Biochemist: The target is the CRISPR-associated exonuclease Cas4 from a Thermotogota bacterium, or possibly one domain of it. The site is an exposed strand with neighbouring loops and helices, and the design is a 69-residue minibinder.

Target sequence: MNGGVDTLQNMEVENIDYDKVTGMQVNYYLSCKTKLWLYSHSVSFEHTSDLVKLGRLLHQEYFNSQRKDVFYNGVAFDVIKPNKQIIEVKRGTRVRECDIYQTLYYLYYLEKHGVKGFTAVLTYPRARKKLVLTLGDKERKHLDEIVNGIREIISNPYPPPPKKKKFCKGCAYYDFCFG

Starting binder: MELTPAERDAVREAEEIAREFFGIDPDDDDAWDALSSRISRSRDGDHPSLTLVFIDDDGNPIIIIFDNP

Backbone model:
């Protein structure tokens, strides 16, 4: 550990960087553990982008342009001048637990890095729904368990056996699981 | 409050979301009744919305908003 010269490297590396759990890993853990494993072991632009997203959250530079672009007056989102807000957008129409916990994970990640005061909005614009979420103690404990479960699954040299479900037809890994 | 059929559907969906979010078993009416809840209808110009707020006994909320239901 170098004193003055390597302080940034020390802050980045040993407690945070290479084993970072991404929000999509939380989503897949709750929706399909086989997909979690495949995603985590794939070389993909999506995984790299998800890691970049975590870094951006830490710099507190996420202001949601949708909030500004949509003209939220003080009545609709007093909500409402949250100084600090994370926006997660999903293309589906049904609210899913995996989406909720992915969104909560971003609050959890910030909190684990000493950053508090954020709220989160999970929006389904196609269905015209949104949820405003904050992180409670029960959710913190559940996220602790989720993170541990993710690490256990991805450390296994083999994926969990797949089970065919309705949503598998749209999955990018369908041929890997059933081909 | 008098709700349209679409608004009643939205309320049912919001209650399902809240029950799952707070981890309340389907037959645990005591835990469900312990939530504070509020429904409000608002209008921003021509953009009506329905807002549901659920708060547990620790004060942790979930807010669910349906635009133009």
């Amino acid at each position: 550990m170098n004193g003055g010269v390597d302080t940034l490297q020390n802050m980045e590396v040993e407690n945070i960087d290479y084993d970072k759990v991404t929000g999509m890993q939380v989503n897949y853990y709750l929706s399909c553990k086989t997909k979690l494993w495949l995603y985590s072991h794939s070389v993909s632009f999506e995984h790299t982008s998800d890691l970049v997203k975590l870094g951006r959250l830490l710099h507190q530079e996420y202001f949601n342009s949708q909030r500004k672009d949509v003209f939220y007056n003080g009545v609709a989102f007093d909500v409402i001048k949250p100084n600090k807000q994370i926006i997660e957008v999903k293309r589906g129409t049904r609210v899913r637990e995996c989406d909720i916990y992915q969104t909560l994970y971003y609050l959890y990640y910030l909190e684990k890095h000493g950053v508090k005061g954020f709220t989160a909005v999970l929006t389904y614009p196609r269905a015209r729904k949104k949820l405003v979420l904050t992180l409670g103690d029960k959710e913190r404990k559940h996220l602790d368990e989720i993170v541990n479960g993710i690490r256990e699954i991805i450390s296994n040299p083999y994926p969990p056996p797949p089970k065919k479900k309705k949503f598998c037809k749209g999955c990018a890994y369908y041929d890997f699981c059933f081909g | 409050m008098e709700l349209t059929p679409a608004e009643r559907d939205a309320v049912r969906e919001a209650e399902e979301i809240a029950r799952e979010f707070f981890g309340i078993d389907p037959d645990d009416d005591d835990a469900w009744d312990a939530l504070s809840s509020r429904i409000s209808r608002s209008r921003d110009g021509d953009h009506p919305s329905l807002t549901l707020v659920f708060i547990d006994d620790d004060g942790n909320p979930i807010i669910i908003i349906f635009d133009n239901p």

Structural biologist: The binder's third strand pairs with the target's strand, Arg128 to Leu133, while its first helix lies near the target's Val95, Glu97 and Ile100. Every structure and binding outcome here is computed, and none is measured.

Biochemist: What happens to binding when the binder carries Phe66 to Glu, in its third strand?

Structural biologist: Binding probably deteriorates sharply. Phe66 rests against the target's Lys129, whereas the mutant has no reliable placement on the target. A glutamate might seem to suit a lysine, but I infer that the ring's broad nonpolar surface matters more here than added charge.

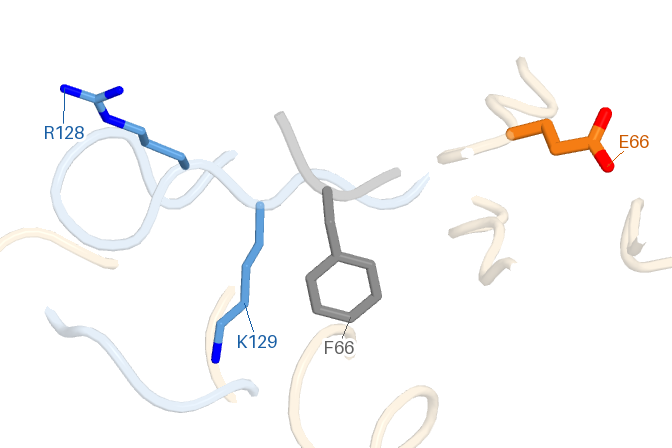
Phe66 to Glu, overlaid on the earlier pose near Arg128 and Lys129, with the old side chain gray, the new one orange and target residues blue. In every panel, a dashed line is a polar contact in that particular model; a bond that most other predictions lack is treated as absent in the text.

Biochemist: Rate Ile62 to Asn as positive, negative or null for affinity.

Structural biologist: Strongly negative, most likely. Ile62, on the same binder strand, touches the target's Leu133, and with asparagine the predicted docking becomes uncertain. A polar amide is presumably a poor partner for that leucine.

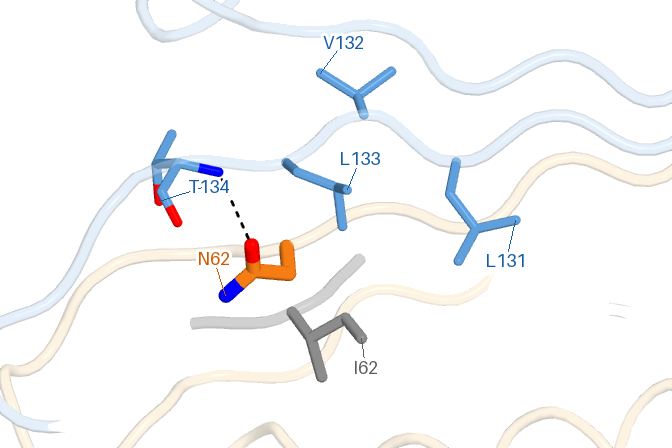
Ile62 to Asn, with the target's Leu131, Val132, Leu133 and Thr134.

Biochemist: Is binding lower or higher after Ile63 to Val?

Structural biologist: Neither; it is predicted to be essentially the same. Both residues make a backbone hydrogen bond with the target's Val132 and nestle against it, so isoleucine's extra carbon appears dispensable. The starting design remains the incumbent.

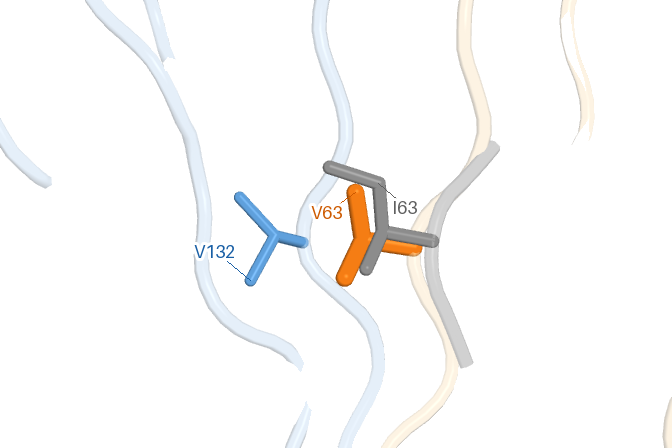
Ile63 to Val, beside the target's Val132.

Biochemist: Ile63 to Thr: keep or toss?

Structural biologist: Keep; predicted binding improves, and this mutant becomes the incumbent. Threonine retains the backbone bond and the contact with the target's Val132. Like isoleucine and valine, it branches at the beta carbon, which suits a strand, but the contacts don't explain its advantage.

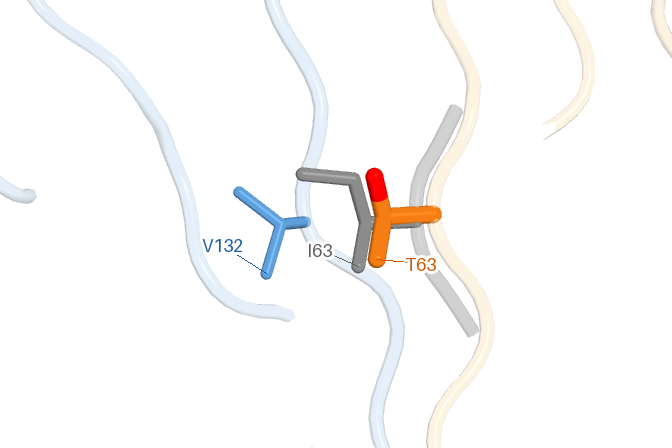
Ile63 to Thr, beside the target's Val132.

Biochemist: What does Glu13 to Pro, in the binder's first helix, do to binding?

Structural biologist: It probably deteriorates badly. Glu13 lies along the target's Lys129 and forms a salt bridge with it; the mutant finds no convincing binding position. Proline removes the charge and also tends to break helices, and either could contribute.

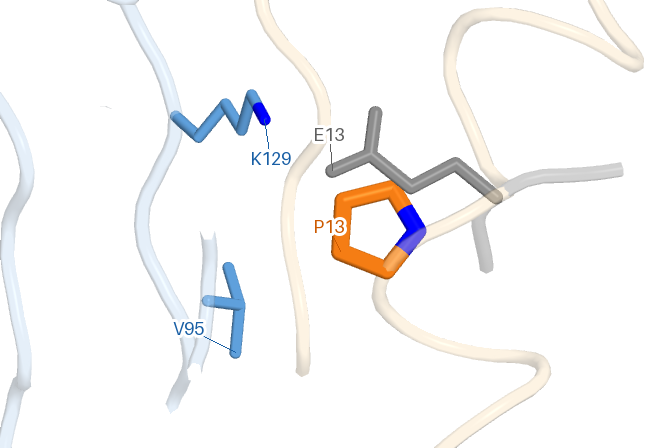
Glu13 to Pro, overlaid on the earlier pose near the target's Val95 and Lys129.

Biochemist: How would you rate Thr63 to Leu for affinity?

Structural biologist: Very negative, most likely. Threonine pairs with the target's Val132, but with leucine the complex cannot be placed with confidence. Leucine is the only residue tried here without a beta branch, so shape and strand preference seem more important than greasiness.

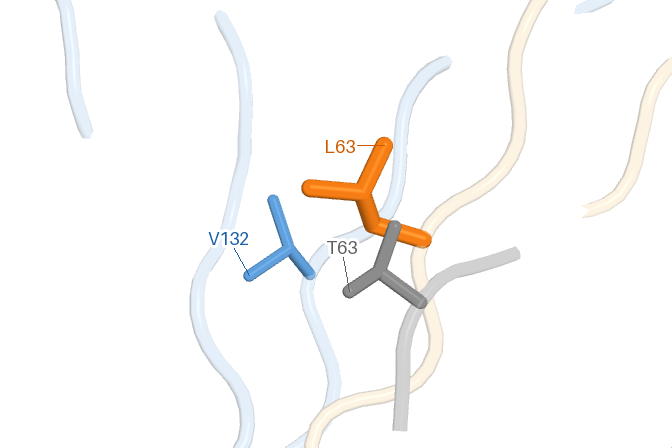
Thr63 to Leu, overlaid on the earlier pose beside the target's Val132.

Biochemist: Is binding lower or higher after Asn60 to Gln, in the third strand?

Structural biologist: Higher, by prediction, so Gln60 joins Thr63 in the incumbent. Asparagine hydrogen-bonds to the target's Thr134 and Glu139. Glutamine bonds to the backbone of Thr134, keeps a bond to Glu139 and also leans against that glutamate. The extra methylene plausibly lets the amide fit more snugly.

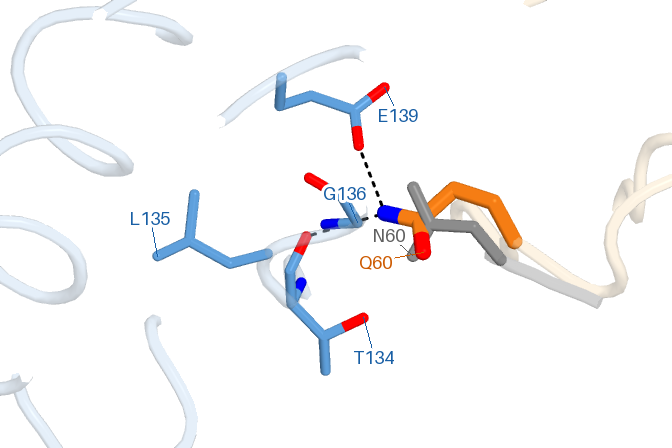
Asn60 to Gln, with the target's Thr134, Leu135, Gly136 and Glu139.

Biochemist: Glu20 to Leu, in the first helix: keep or toss?

Structural biologist: Keep; modelled binding improves, making this the new incumbent. Glu20 sits close to a like charge, the target's Glu97. Leucine removes that pairing and settles against Arg96, Glu97 and Ile100. Elsewhere, the binder's Ile17 and Ile62 gain contact with the target's Leu131, and its Phe21 with Leu133. Less repulsion and closer nonpolar packing probably both help.

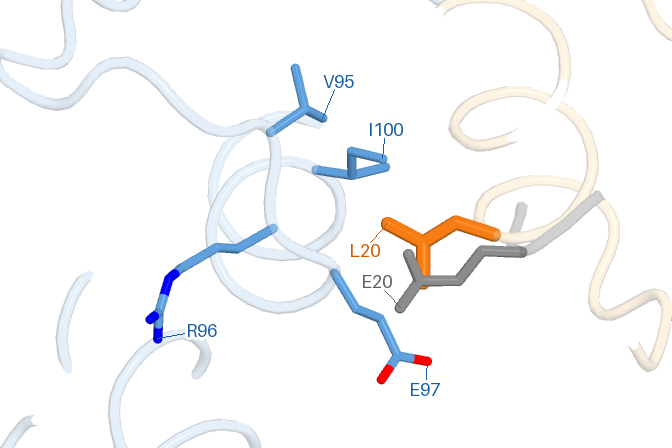
Glu20 to Leu, with the target's Val95, Arg96, Glu97 and Ile100.

Biochemist: What happens when the binder carries Asn68 to Gly, in the loop at its tail?

Structural biologist: Binding probably stays level. Asparagine only grazes the target's Arg128, and glycine makes a backbone hydrogen bond to it. A bond at a flexible chain end may be worth little. The incumbent keeps Asn68.

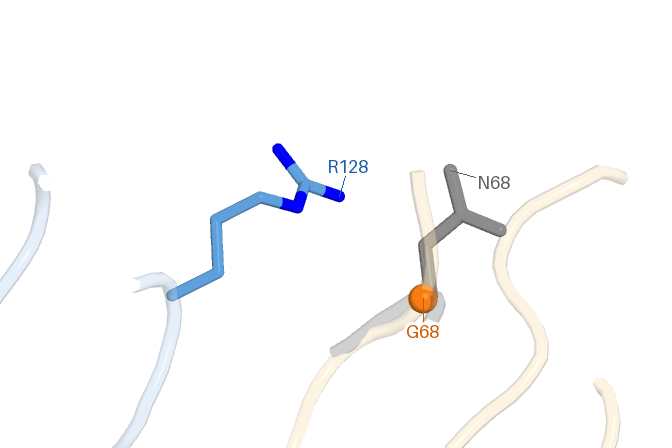
Asn68 to Gly, beside the target's Arg128.

Biochemist: Is Asp67 to Glu, at the end of the third strand, positive, negative or null?

Structural biologist: Null, most likely. Both pair with the backbone of the target's Arg128. Glutamate adds another hydrogen bond and packing there, plus a salt bridge with Lys130. Water may compete for such contacts, which would explain why they bring no clear gain. Asp67 stays.

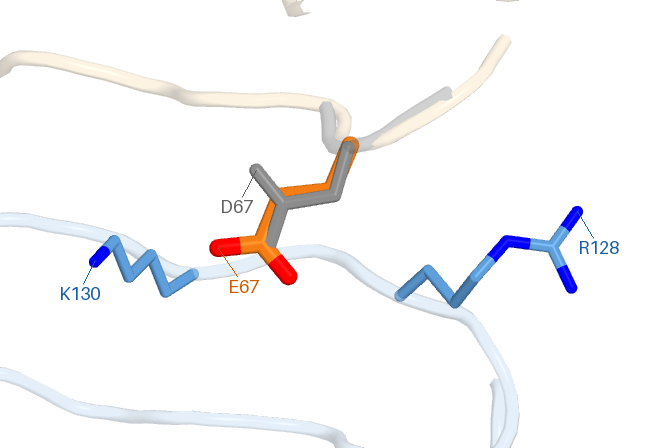
Asp67 to Glu, with the target's Arg128 and Lys130.

Biochemist: Does binding go down or up with Thr63 to Ile, restoring the original residue?

Structural biologist: Neither; the prediction is essentially unchanged, and Thr63 stays. Isoleucine preserves both interactions with the target's Val132 and also reaches Ile80. Threonine's earlier edge doesn't show now that Leu20 and Gln60 are present, so it may depend on context. The steadier lesson is that beta-branched residues fit here.

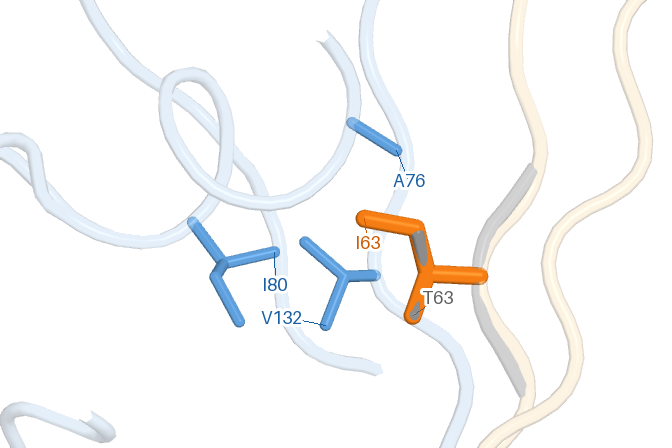
Thr63 to Ile, with the old binder overlaid on the new pose near the target's Ala76, Ile80 and Val132.

Biochemist: Ile64 to Trp, also in the third strand: keep or toss?

Structural biologist: Toss; predicted binding worsens greatly. Isoleucine merely brushes the target's Lys130 and Leu131, while tryptophan presses against Val95, Lys129 and Leu131. The binder's Glu13 and Gln60 pick up hydrogen bonds, but packing is lost between Glu13 and the target's Lys129, Ile17 and Leu131, and Leu20 and Arg96. The bulky ring seems to wedge the helix out of position.

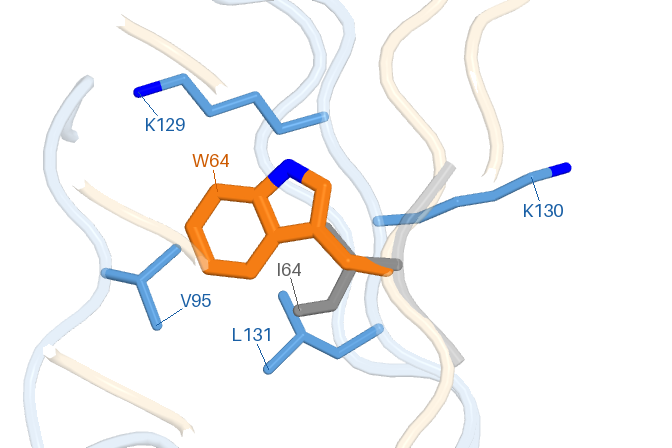
Ile64 to Trp, with the target's Val95, Lys129, Lys130 and Leu131.

Biochemist: What becomes of binding with Asn68 to Met?

Structural biologist: It probably stays level. The faint touch on the target's Arg128 gives way to no consistent contact at all. Together with the glycine mutant, that suggests this tail position contributes little. The incumbent is unchanged.

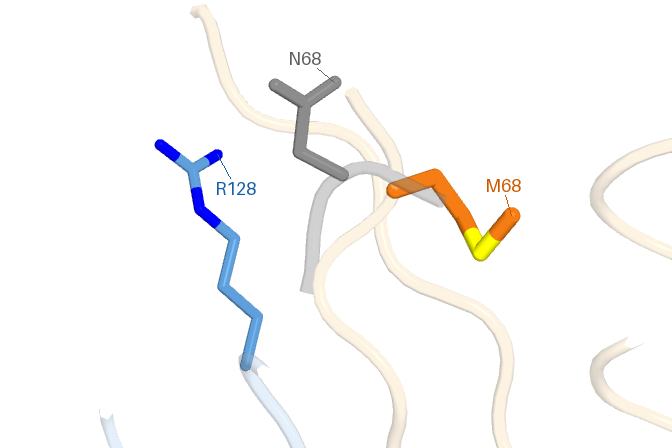
Asn68 to Met, near the target's Arg128.

Biochemist: Rate Gln60 to Tyr for affinity.

Structural biologist: Negative, most likely, so Gln60 stays. Tyrosine lies against the target's Leu135 and Gly136 but forfeits the hydrogen bonds to Thr134 and Glu139. The binder's Phe22 gains a backbone bond to the target's Lys138, while Phe21 loses touch with Glu139. This polar spot appears to prefer an amide, which asparagine and glutamine both supply.

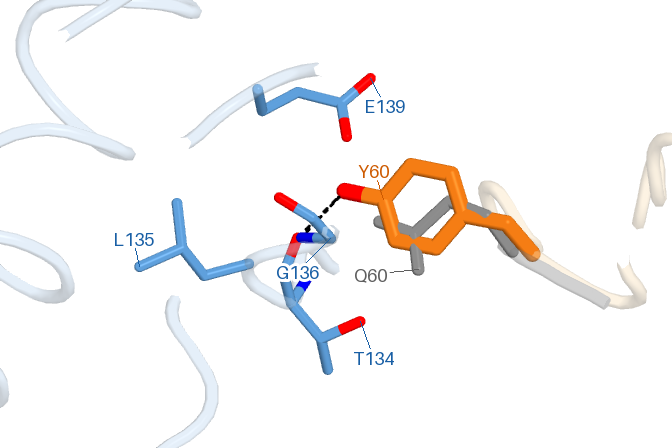
Gln60 to Tyr, with the target's Thr134, Leu135, Gly136 and Glu139.

Biochemist: Is binding lower or higher after Glu13 to Asp?

Structural biologist: Neither; it is expected to be about the same, and Glu13 stays. Aspartate no longer lies along the target's Lys129 but preserves the salt bridge. Charge seems to count for more than length, which is consistent with the proline result.

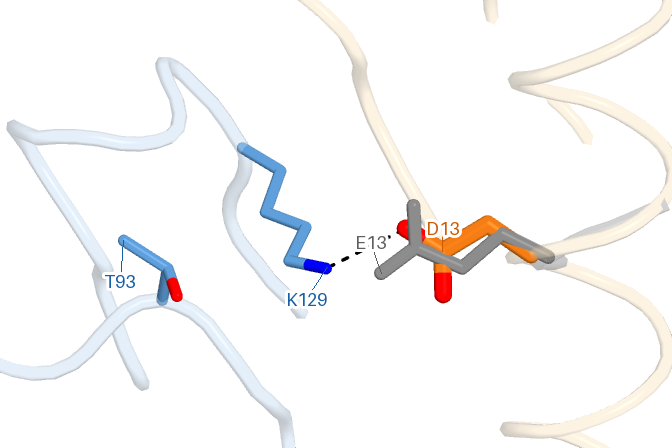
Glu13 to Asp, with the target's Thr93 and Lys129.

Biochemist: Phe21 to Leu, in the first helix: keep or toss?

Structural biologist: Toss; computed binding worsens. Phenylalanine spans the target's Ile100, Leu133 and Glu139, whereas leucine reaches only Glu139. The binder's Gln60 gains a hydrogen bond to Thr134, but its Ile17 loses the target's Leu131, and its Leu20 loses Arg96 and Ile100. The ring probably anchors the packing around it.

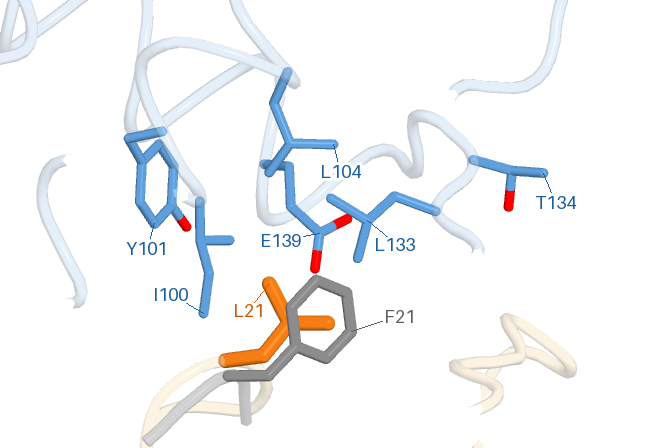
Phe21 to Leu, with the target's Ile100, Tyr101, Leu104, Leu133, Thr134 and Glu139.

Biochemist: Which design comes out best overall?

Structural biologist: The incumbent carrying Ile63 to Thr, Asn60 to Gln and Glu20 to Leu. It is predicted to bind far better than the starting design, with a confidently modelled interface.

Its sequence: MELTPAERDAVREAEEIARLFFGIDPDDDDAWDALSSRISRSRDGDHPSLTLVFIDDDGQPITIIFDNP

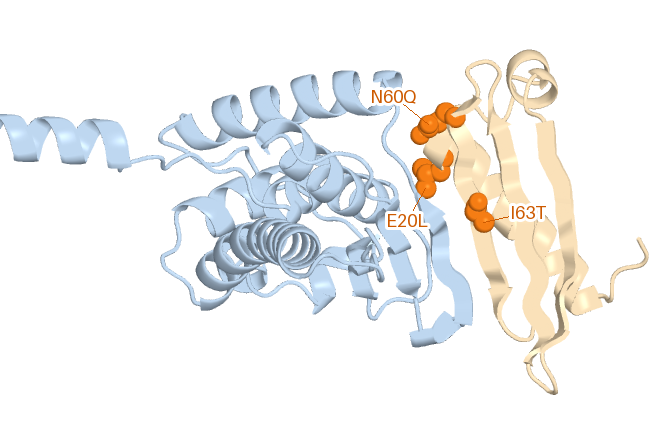
The final complex, with the target pale blue, the binder pale orange and the side chains that differ from the start as orange spheres.

Biochemist: So what does this target want from a binder?

Structural biologist: The predictions favor a strand whose positions 63, 65 and 67 pair with the backbone of the target's Val132, Lys130 and Arg128. Position 63 does best with a beta-branched residue. Beside that strand, they favor a nonpolar cluster of the binder's Ile17, Leu20, Phe21 and Ile62 over the target's Val95, Ile100, Leu131 and Leu133.

The target's Lys129 is well served by the ring of Phe66 and an acidic residue at 13, while Thr134 and Glu139 suit an amide at 60, preferably glutamine. The binder's Asp56 and Asp58 also form salt bridges with the target's Lys138, though no mutant probes them. Extra contacts at 67 and 68 bring no evident benefit.

The predictions argue against an acid at 20 facing the target's Glu97, proline at 13, leucine at 21 or 63, tyrosine at 60, tryptophan's bulk at 64, and polar replacements for Ile62 or Phe66.